Biochemist: The target is a DUF3630 domain-containing protein from Gallaecimonas.

Target sequence: MAFDQDNATLLLPLDTDWERFADDIQPWLARLELTVLRQESGADRHQWWVSFEGTELRLEYEDLSASTWLAAEDDEGLEVLAFLAKWAKLG

Starting binder: SRQQQIEELERQLRLIERDEAFALFRADLDFKRELRANEAAGAGEEAAQEAKRRYQAEEVEIKAYYGGLAEEVREEKRRVQ

Predicted starting complex, target first:
Amino acid sequence: MAFDQDNATLLLPLDTDWERFADDIQPWLARLELTVLRQESGADRHQWWVSFEGTELRLEYEDLSASTWLAAEDDEGLEVLAFLAKWAKLG
Amino acid sequence: SRQQQIEELERQLRLIERDEAFALFRADLDFKRELRANEAAGAGEEAAQEAKRRYQAEEVEIKAYYGGLAEEVREEKRRVQ
Repeated sequence: MAFDQDNATLLLPLDTDWERFADDIQPWLARLELTVLRQESGADRHQWWVSFEGTELRLEYEDLSASTWLAAEDDEGLEVLAFLAKWAKLG
Repeated sequence: SRQQQIEELERQLRLIERDEAFALFRADLDFKRELRANEAAGAGEEAAQEAKRRYQAEEVEIKAYYGGLAEEVREEKRRVQ
């Protein structure tokens, strides 16, 4: 798990693909206490909007990089990512 | 075994620490949101001070609750050792 403060992203160590993403992400949603608000999917990516206690974040999956990450849009979201990065390693 | 009991109690302490951290973080988010809402509504310094006092009281209650849980586990760990 890699937190990037400058880009406001939290890279998740999820080994998945486009078809398995919706199932493989569920343990991470529970672990990070994220509620799904909306889901959009393209041919080679997923873009979900999720909430941590009312703070909205983007959950992104991209085939090209085989990467899954959370992205923040404001300072509150950045604080949430930093917190989640610290505590997601427990457990 | 005694070692297994100690390891389980240490796991419980880590979970209590995590749960406390999450509760404190939620309280901090709520406080910051209240300050922003107050500012947007044109509220003055009295509203900010009230919000801060309420947040500080909640922080004390959270720390006391989880501190009590942790102390019970530490007492049990001392008994096993």

Structural biologist: All the structures and binding effects here come from computation, not measurement.

Biochemist: The first candidate is D28->Y/L29->M, in the binder's first helix. D28 sits near the target's like-charged E79, and L29 rests against its F52 and E76. Where does predicted binding stand relative to the start?

Structural biologist: Ahead, so this becomes the running best. Y28 lies against the target's E79 and hydrogen-bonds to it, while M29 keeps E76 but loses F52. The binder's R18 also leaves the target's W87. Relieving charge repulsion may help, but this pair alone cannot tell us which replacement matters.

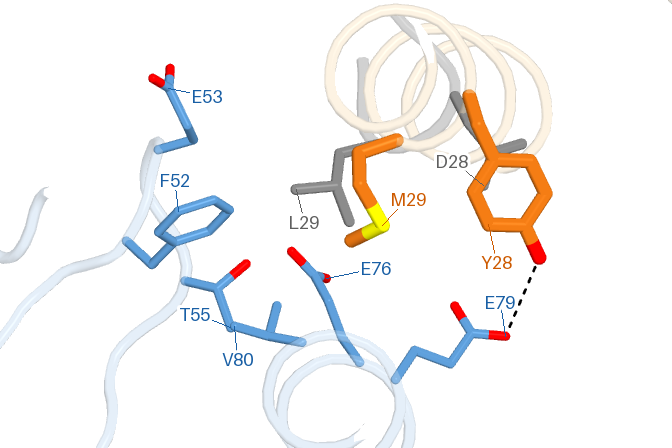
D28->Y/L29->M near target residues F52, E76 and E79, with old side chains gray, new ones orange and target residues blue. Here and below, any dashes link polar atoms that lie close in one sampled model; a bond that most other predictions lack is treated as absent in the text.

Biochemist: The binder's R33 forms a salt bridge with the target's E76 and hydrogen-bonds to its T55 and E53 backbone. Would R33->K hurt binding?

Structural biologist: No real effect is predicted, so R33 stays. Lysine makes the same bonds, which suggests that either long, positive side chain can serve.

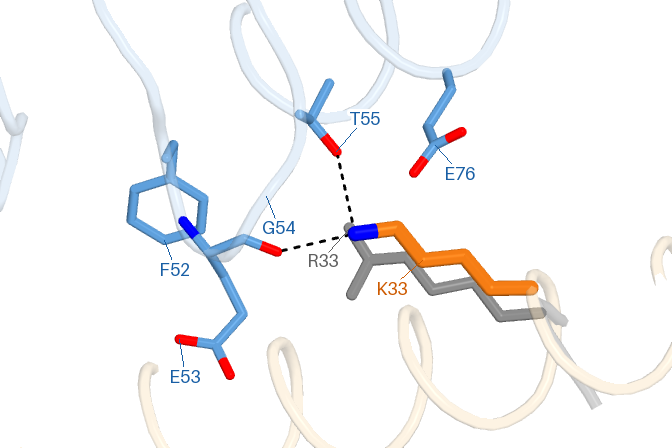
R33->K beside target residues E53, T55 and E76.

Biochemist: The binder's R36 also pairs with the target's E76. Is R36->K a good or bad idea?

Structural biologist: Neither, really. Modelled binding holds steady, and R36 stays. Lysine only grazes E76, so this particular salt bridge may contribute little.

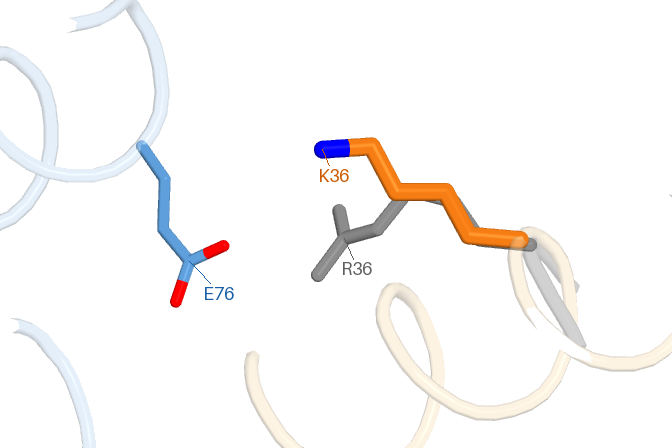
R36->K beside target residue E76.

Biochemist: What is the net effect of Y28->H, replacing the tyrosine that leans on and hydrogen-bonds to the target's E79?

Structural biologist: A net loss in predicted binding, so Y28 is kept. Histidine hardly reaches E79, probably because it is too short to stand in for tyrosine's ring and hydroxyl.

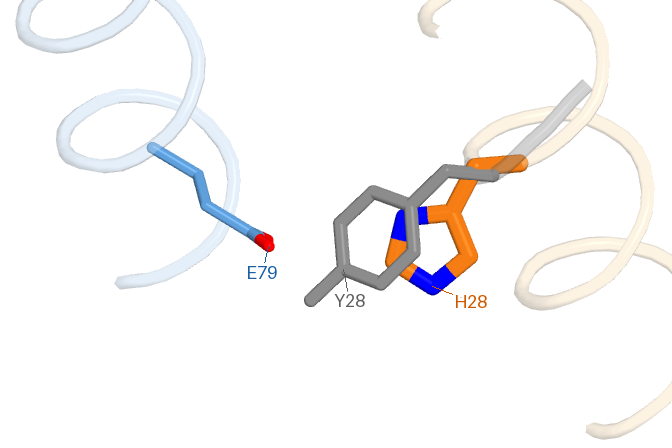
Y28->H beside target residue E79.

Biochemist: The binder's F25 nestles against the target's F52, V80 and F83. Where does F25->I stand relative to the running best?

Structural biologist: Behind it in the predictions. Isoleucine retains F52 and F83 but misses V80, and the binder's R26 loses its salt bridge to the target's E33. The larger aromatic ring likely fills this hydrophobic patch better, and it stays.

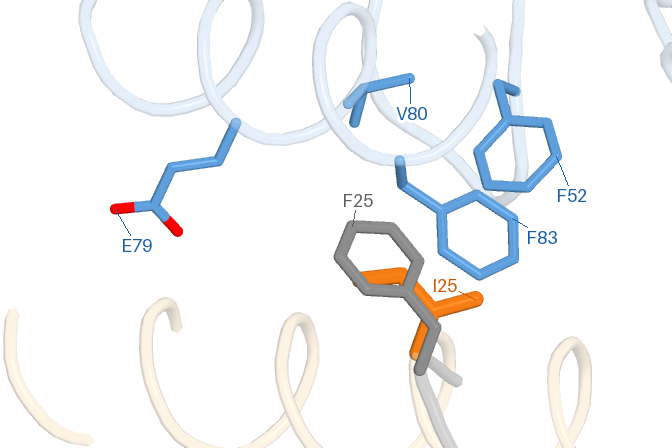
F25->I among target residues F52, V80 and F83.

Biochemist: Would K32->R hurt? That binder lysine forms a salt bridge with the target's E79.

Structural biologist: No, binding is expected to be about the same, and K32 remains. Arginine preserves the bridge, so charge seems to matter more than shape here.

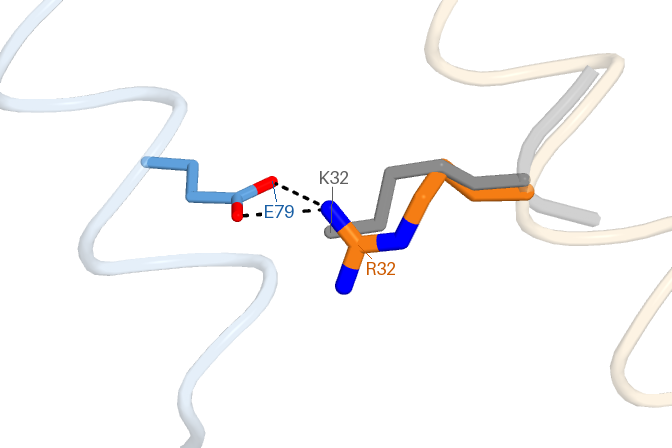
K32->R beside target residue E79.

Biochemist: The binder's R26 pairs with the target's E33 and E53, lying along the latter. R26->A: good idea or bad?

Structural biologist: Neither, as computed binding hardly moves. Alanine still touches E53, and the binder's F25 picks up the target's E79. The salt bridges vanish, so they appear dispensable, though the running best keeps R26.

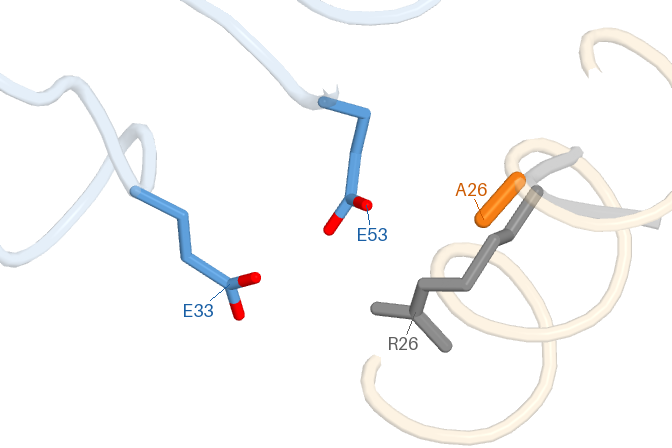
R26->A beside target residues E33 and E53.

Biochemist: The binder's M29 touches the target's E76. What is the net effect of reverting it with M29->L?

Structural biologist: A predicted gain, giving a new running best. Leucine keeps E76 and recovers the target's F52, perhaps because its branched shape fits better. Only D28->Y now separates us from the start, so that replacement accounts for the first candidate's gain.

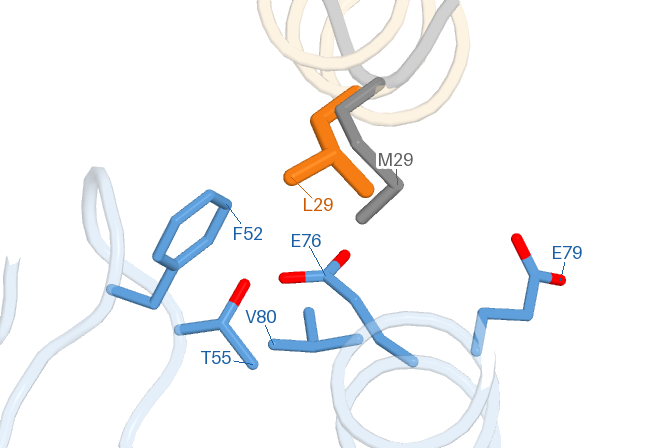
M29->L near target residues F52, E76 and V80.

Biochemist: Where does Y28->Q/R33->G stand against that running best? Y28 bonds to the target's E79, while R33 engages its E53, G54, T55 and E76.

Structural biologist: Far behind in predicted binding, so both replacements are dropped. Neither new residue holds a stable contact with the target, and glycine may also loosen the helix. How the loss divides between them is unknown.

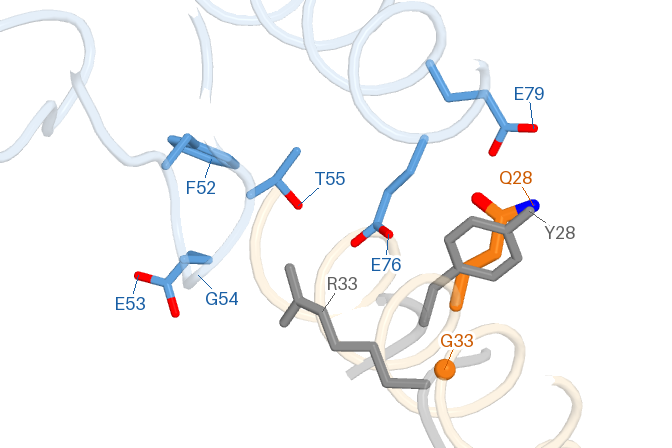
Y28->Q/R33->G near target residues E53, G54, T55, E76 and E79.

Biochemist: In the running best, R26 lies against the target's E53 and pairs with its charge. Would R26->F hurt?

Structural biologist: No, the prediction is essentially unchanged, and R26 stays. Phenylalanine gives up the salt bridge and rests on the target's F52 and E53. Together with the alanine result, that suggests a tolerant position.

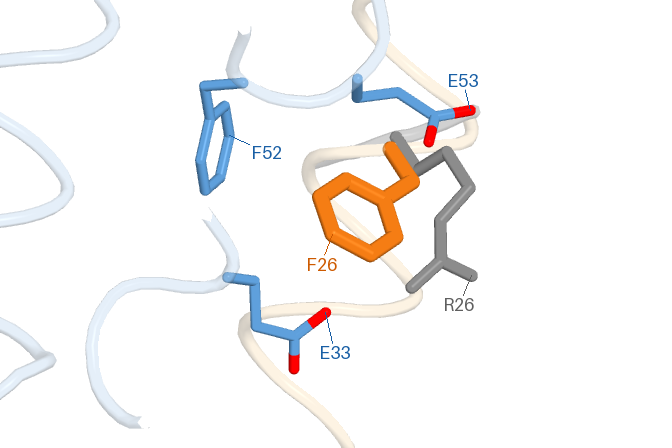
R26->F beside target residues E33, F52 and E53.

Biochemist: The binder's R18 hydrogen-bonds to the target's R31 backbone, pairs with E33 and touches L90. The binder's F22 sits against the target's E33, F52, F83 and L84. Is R18->I/F22->K a good or bad idea?

Structural biologist: A bad one: predicted binding drops sharply, and the candidate is set aside. I18 touches the target's W87 and L90 but loses arginine's polar bonds. K22 pairs with the target's E33 and touches W87. The binder's E17 and A21 lose W87, and its L29 loses the target's F52. This candidate alone cannot assign blame to either replacement.

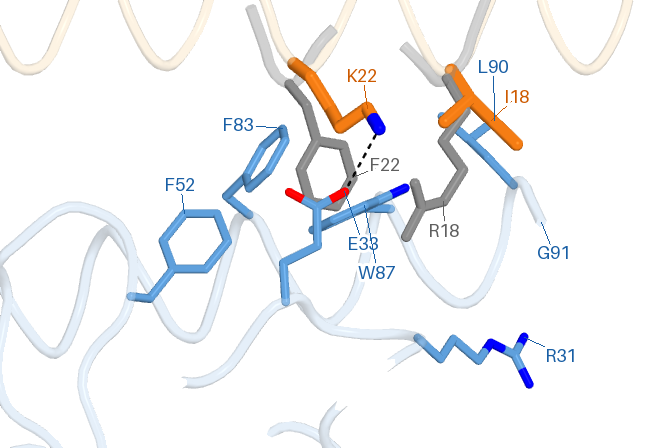
R18->I/F22->K near target residues R31, E33, F52, W87 and L90.

Biochemist: E59, in the binder's second helix, has no lasting contact with the target. What is the net effect of E59->K?

Structural biologist: A net loss in computed binding, so E59 stays. Lysine makes no lasting contact either, and the contacts don't explain this result.

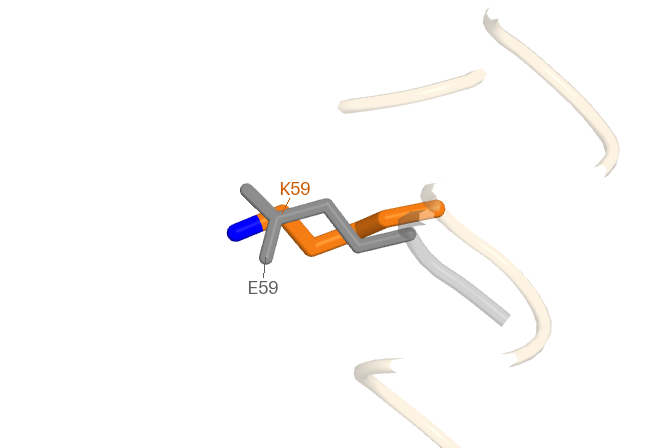
E59->K, with no target residue close enough to be drawn.

Biochemist: Back in the first helix, E17 rests on the target's W87, and R36 pairs with its E76. Where does E17->L/R36->Y stand?

Structural biologist: It is predicted to trail the running best, and isn't kept. L17 only brushes W87, and Y36 finds no steady partner. Either weakened contact could be responsible.

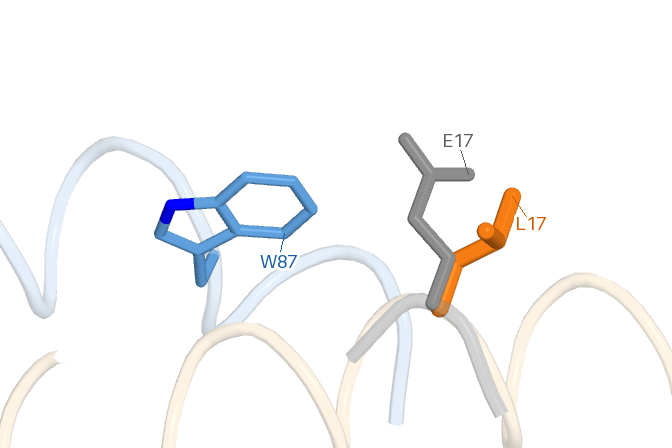
E17->L beside target residue W87.

Biochemist: Would R18->N hurt, given that arginine's contacts with the target's R31, E33 and L90?

Structural biologist: No real effect is expected, so R18 remains. Asparagine keeps L90 and settles against the target's W87, with hydrogen bonding that includes a backbone bond. Nearby, the binder's F22 gains contacts while its E17 and A21 lose some. The new interactions may offset the lost ones.

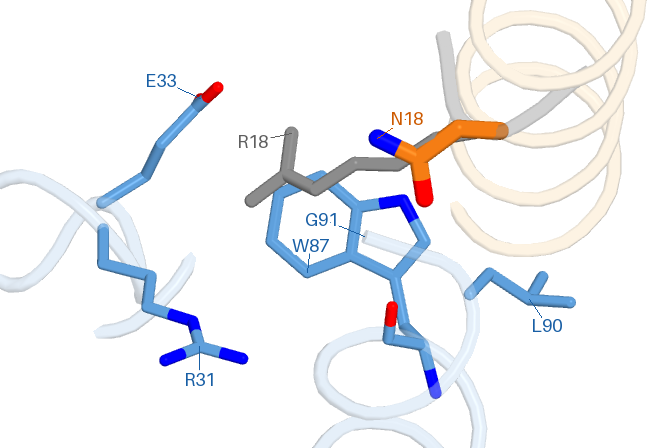
R18->N near target residues R31, E33, W87 and L90.

Biochemist: And R18->W, replacing that same link to the target's R31, E33 and L90: good idea or bad?

Structural biologist: Bad, since modelled binding drops, and R18 stays. Tryptophan only rests against the target's W87. Packing alone apparently fails to make up for the lost polar bonds.

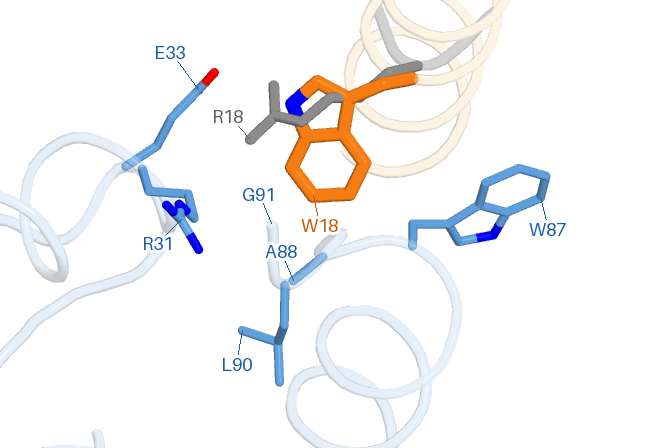
R18->W near target residues R31, E33, W87 and L90.

Biochemist: R18->D reverses the charge that pairs with the target's E33. What is the net effect?

Structural biologist: No net effect is predicted, and the running best stands. D18 loses arginine's contacts but makes a backbone hydrogen bond with the target's W87, and its neighbours shift contacts much as they do with asparagine. Positive charge seems optional here, provided some hydrogen bond to the target remains.

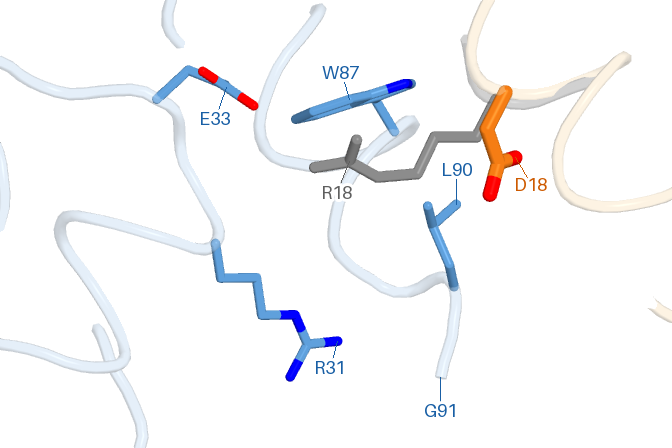
R18->D near target residues R31, E33, W87 and L90.

Biochemist: Where does F22->K alone stand relative to the running best? That phenylalanine lies against the target's E33, F52, F83 and L84.

Structural biologist: Far ahead in predicted binding, and it becomes the running best. K22 forms salt bridges with the target's E33 and E53 while lying against F52 and W87. Lysine probably suits this border between aromatic and acidic residues because it offers a hydrocarbon stem and a positive tip.

The binder's R14 now touches the target's G91 and hydrogen-bonds to its backbone, and the binder's R18 gains a backbone hydrogen bond with W87. As in R18->I/F22->K, the binder's E17 and A21 lose W87 and its L29 loses F52, so those losses are unlikely to explain that pair's drop. The comparison points to R18->I, at least alongside K22.

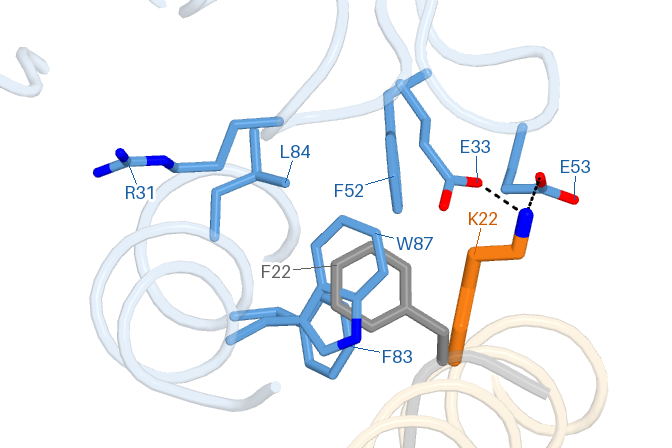
F22->K among target residues E33, F52, E53, F83 and W87.

Biochemist: Which design is best overall?

Structural biologist: The one carrying F22->K/D28->Y. It is predicted to bind far better than the start, and its interface is modelled with confidence.

Final binder: SRQQQIEELERQLRLIERDEAKALFRAYLDFKRELRANEAAGAGEEAAQEAKRRYQAEEVEIKAYYGGLAEEVREEKRRVQ

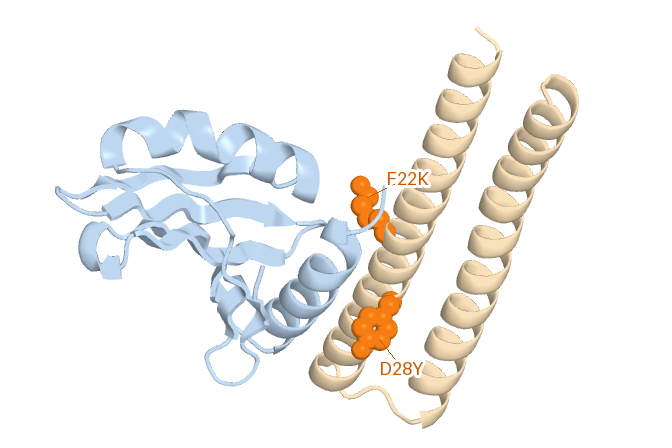
The whole final complex, with the target pale blue, the binder pale orange and the changed side chains, K22 and Y28, as orange spheres.

Biochemist: So what does this target want from a binder?

Structural biologist: The predictions favor a helix face that covers the target's hydrophobic patch at F52, V80 and F83 and meets the surrounding glutamates with positive or hydrogen-bonding groups. At the centre of the binder's face, that means phenylalanine over isoleucine at 25 and leucine over methionine at 29. Around them, the predictions favor lysine at 22 for the target's E33 and E53, and tyrosine at 28 for its E79.

Lysine and arginine do about equally well at binder positions 32, 33 and 36, and position 26 accepts small or aromatic side chains. Position 18 seems to need a polar residue that hydrogen-bonds to the target, although asparagine and aspartate are only assessed alongside F22.

The predictions argue against bulky hydrophobic residues at 18, aspartate or histidine at 28 and, for unclear reasons, lysine at 59. They also disfavor the pairs Y28->Q/R33->G and E17->L/R36->Y, both of which give up contacts with the target's acidic residues.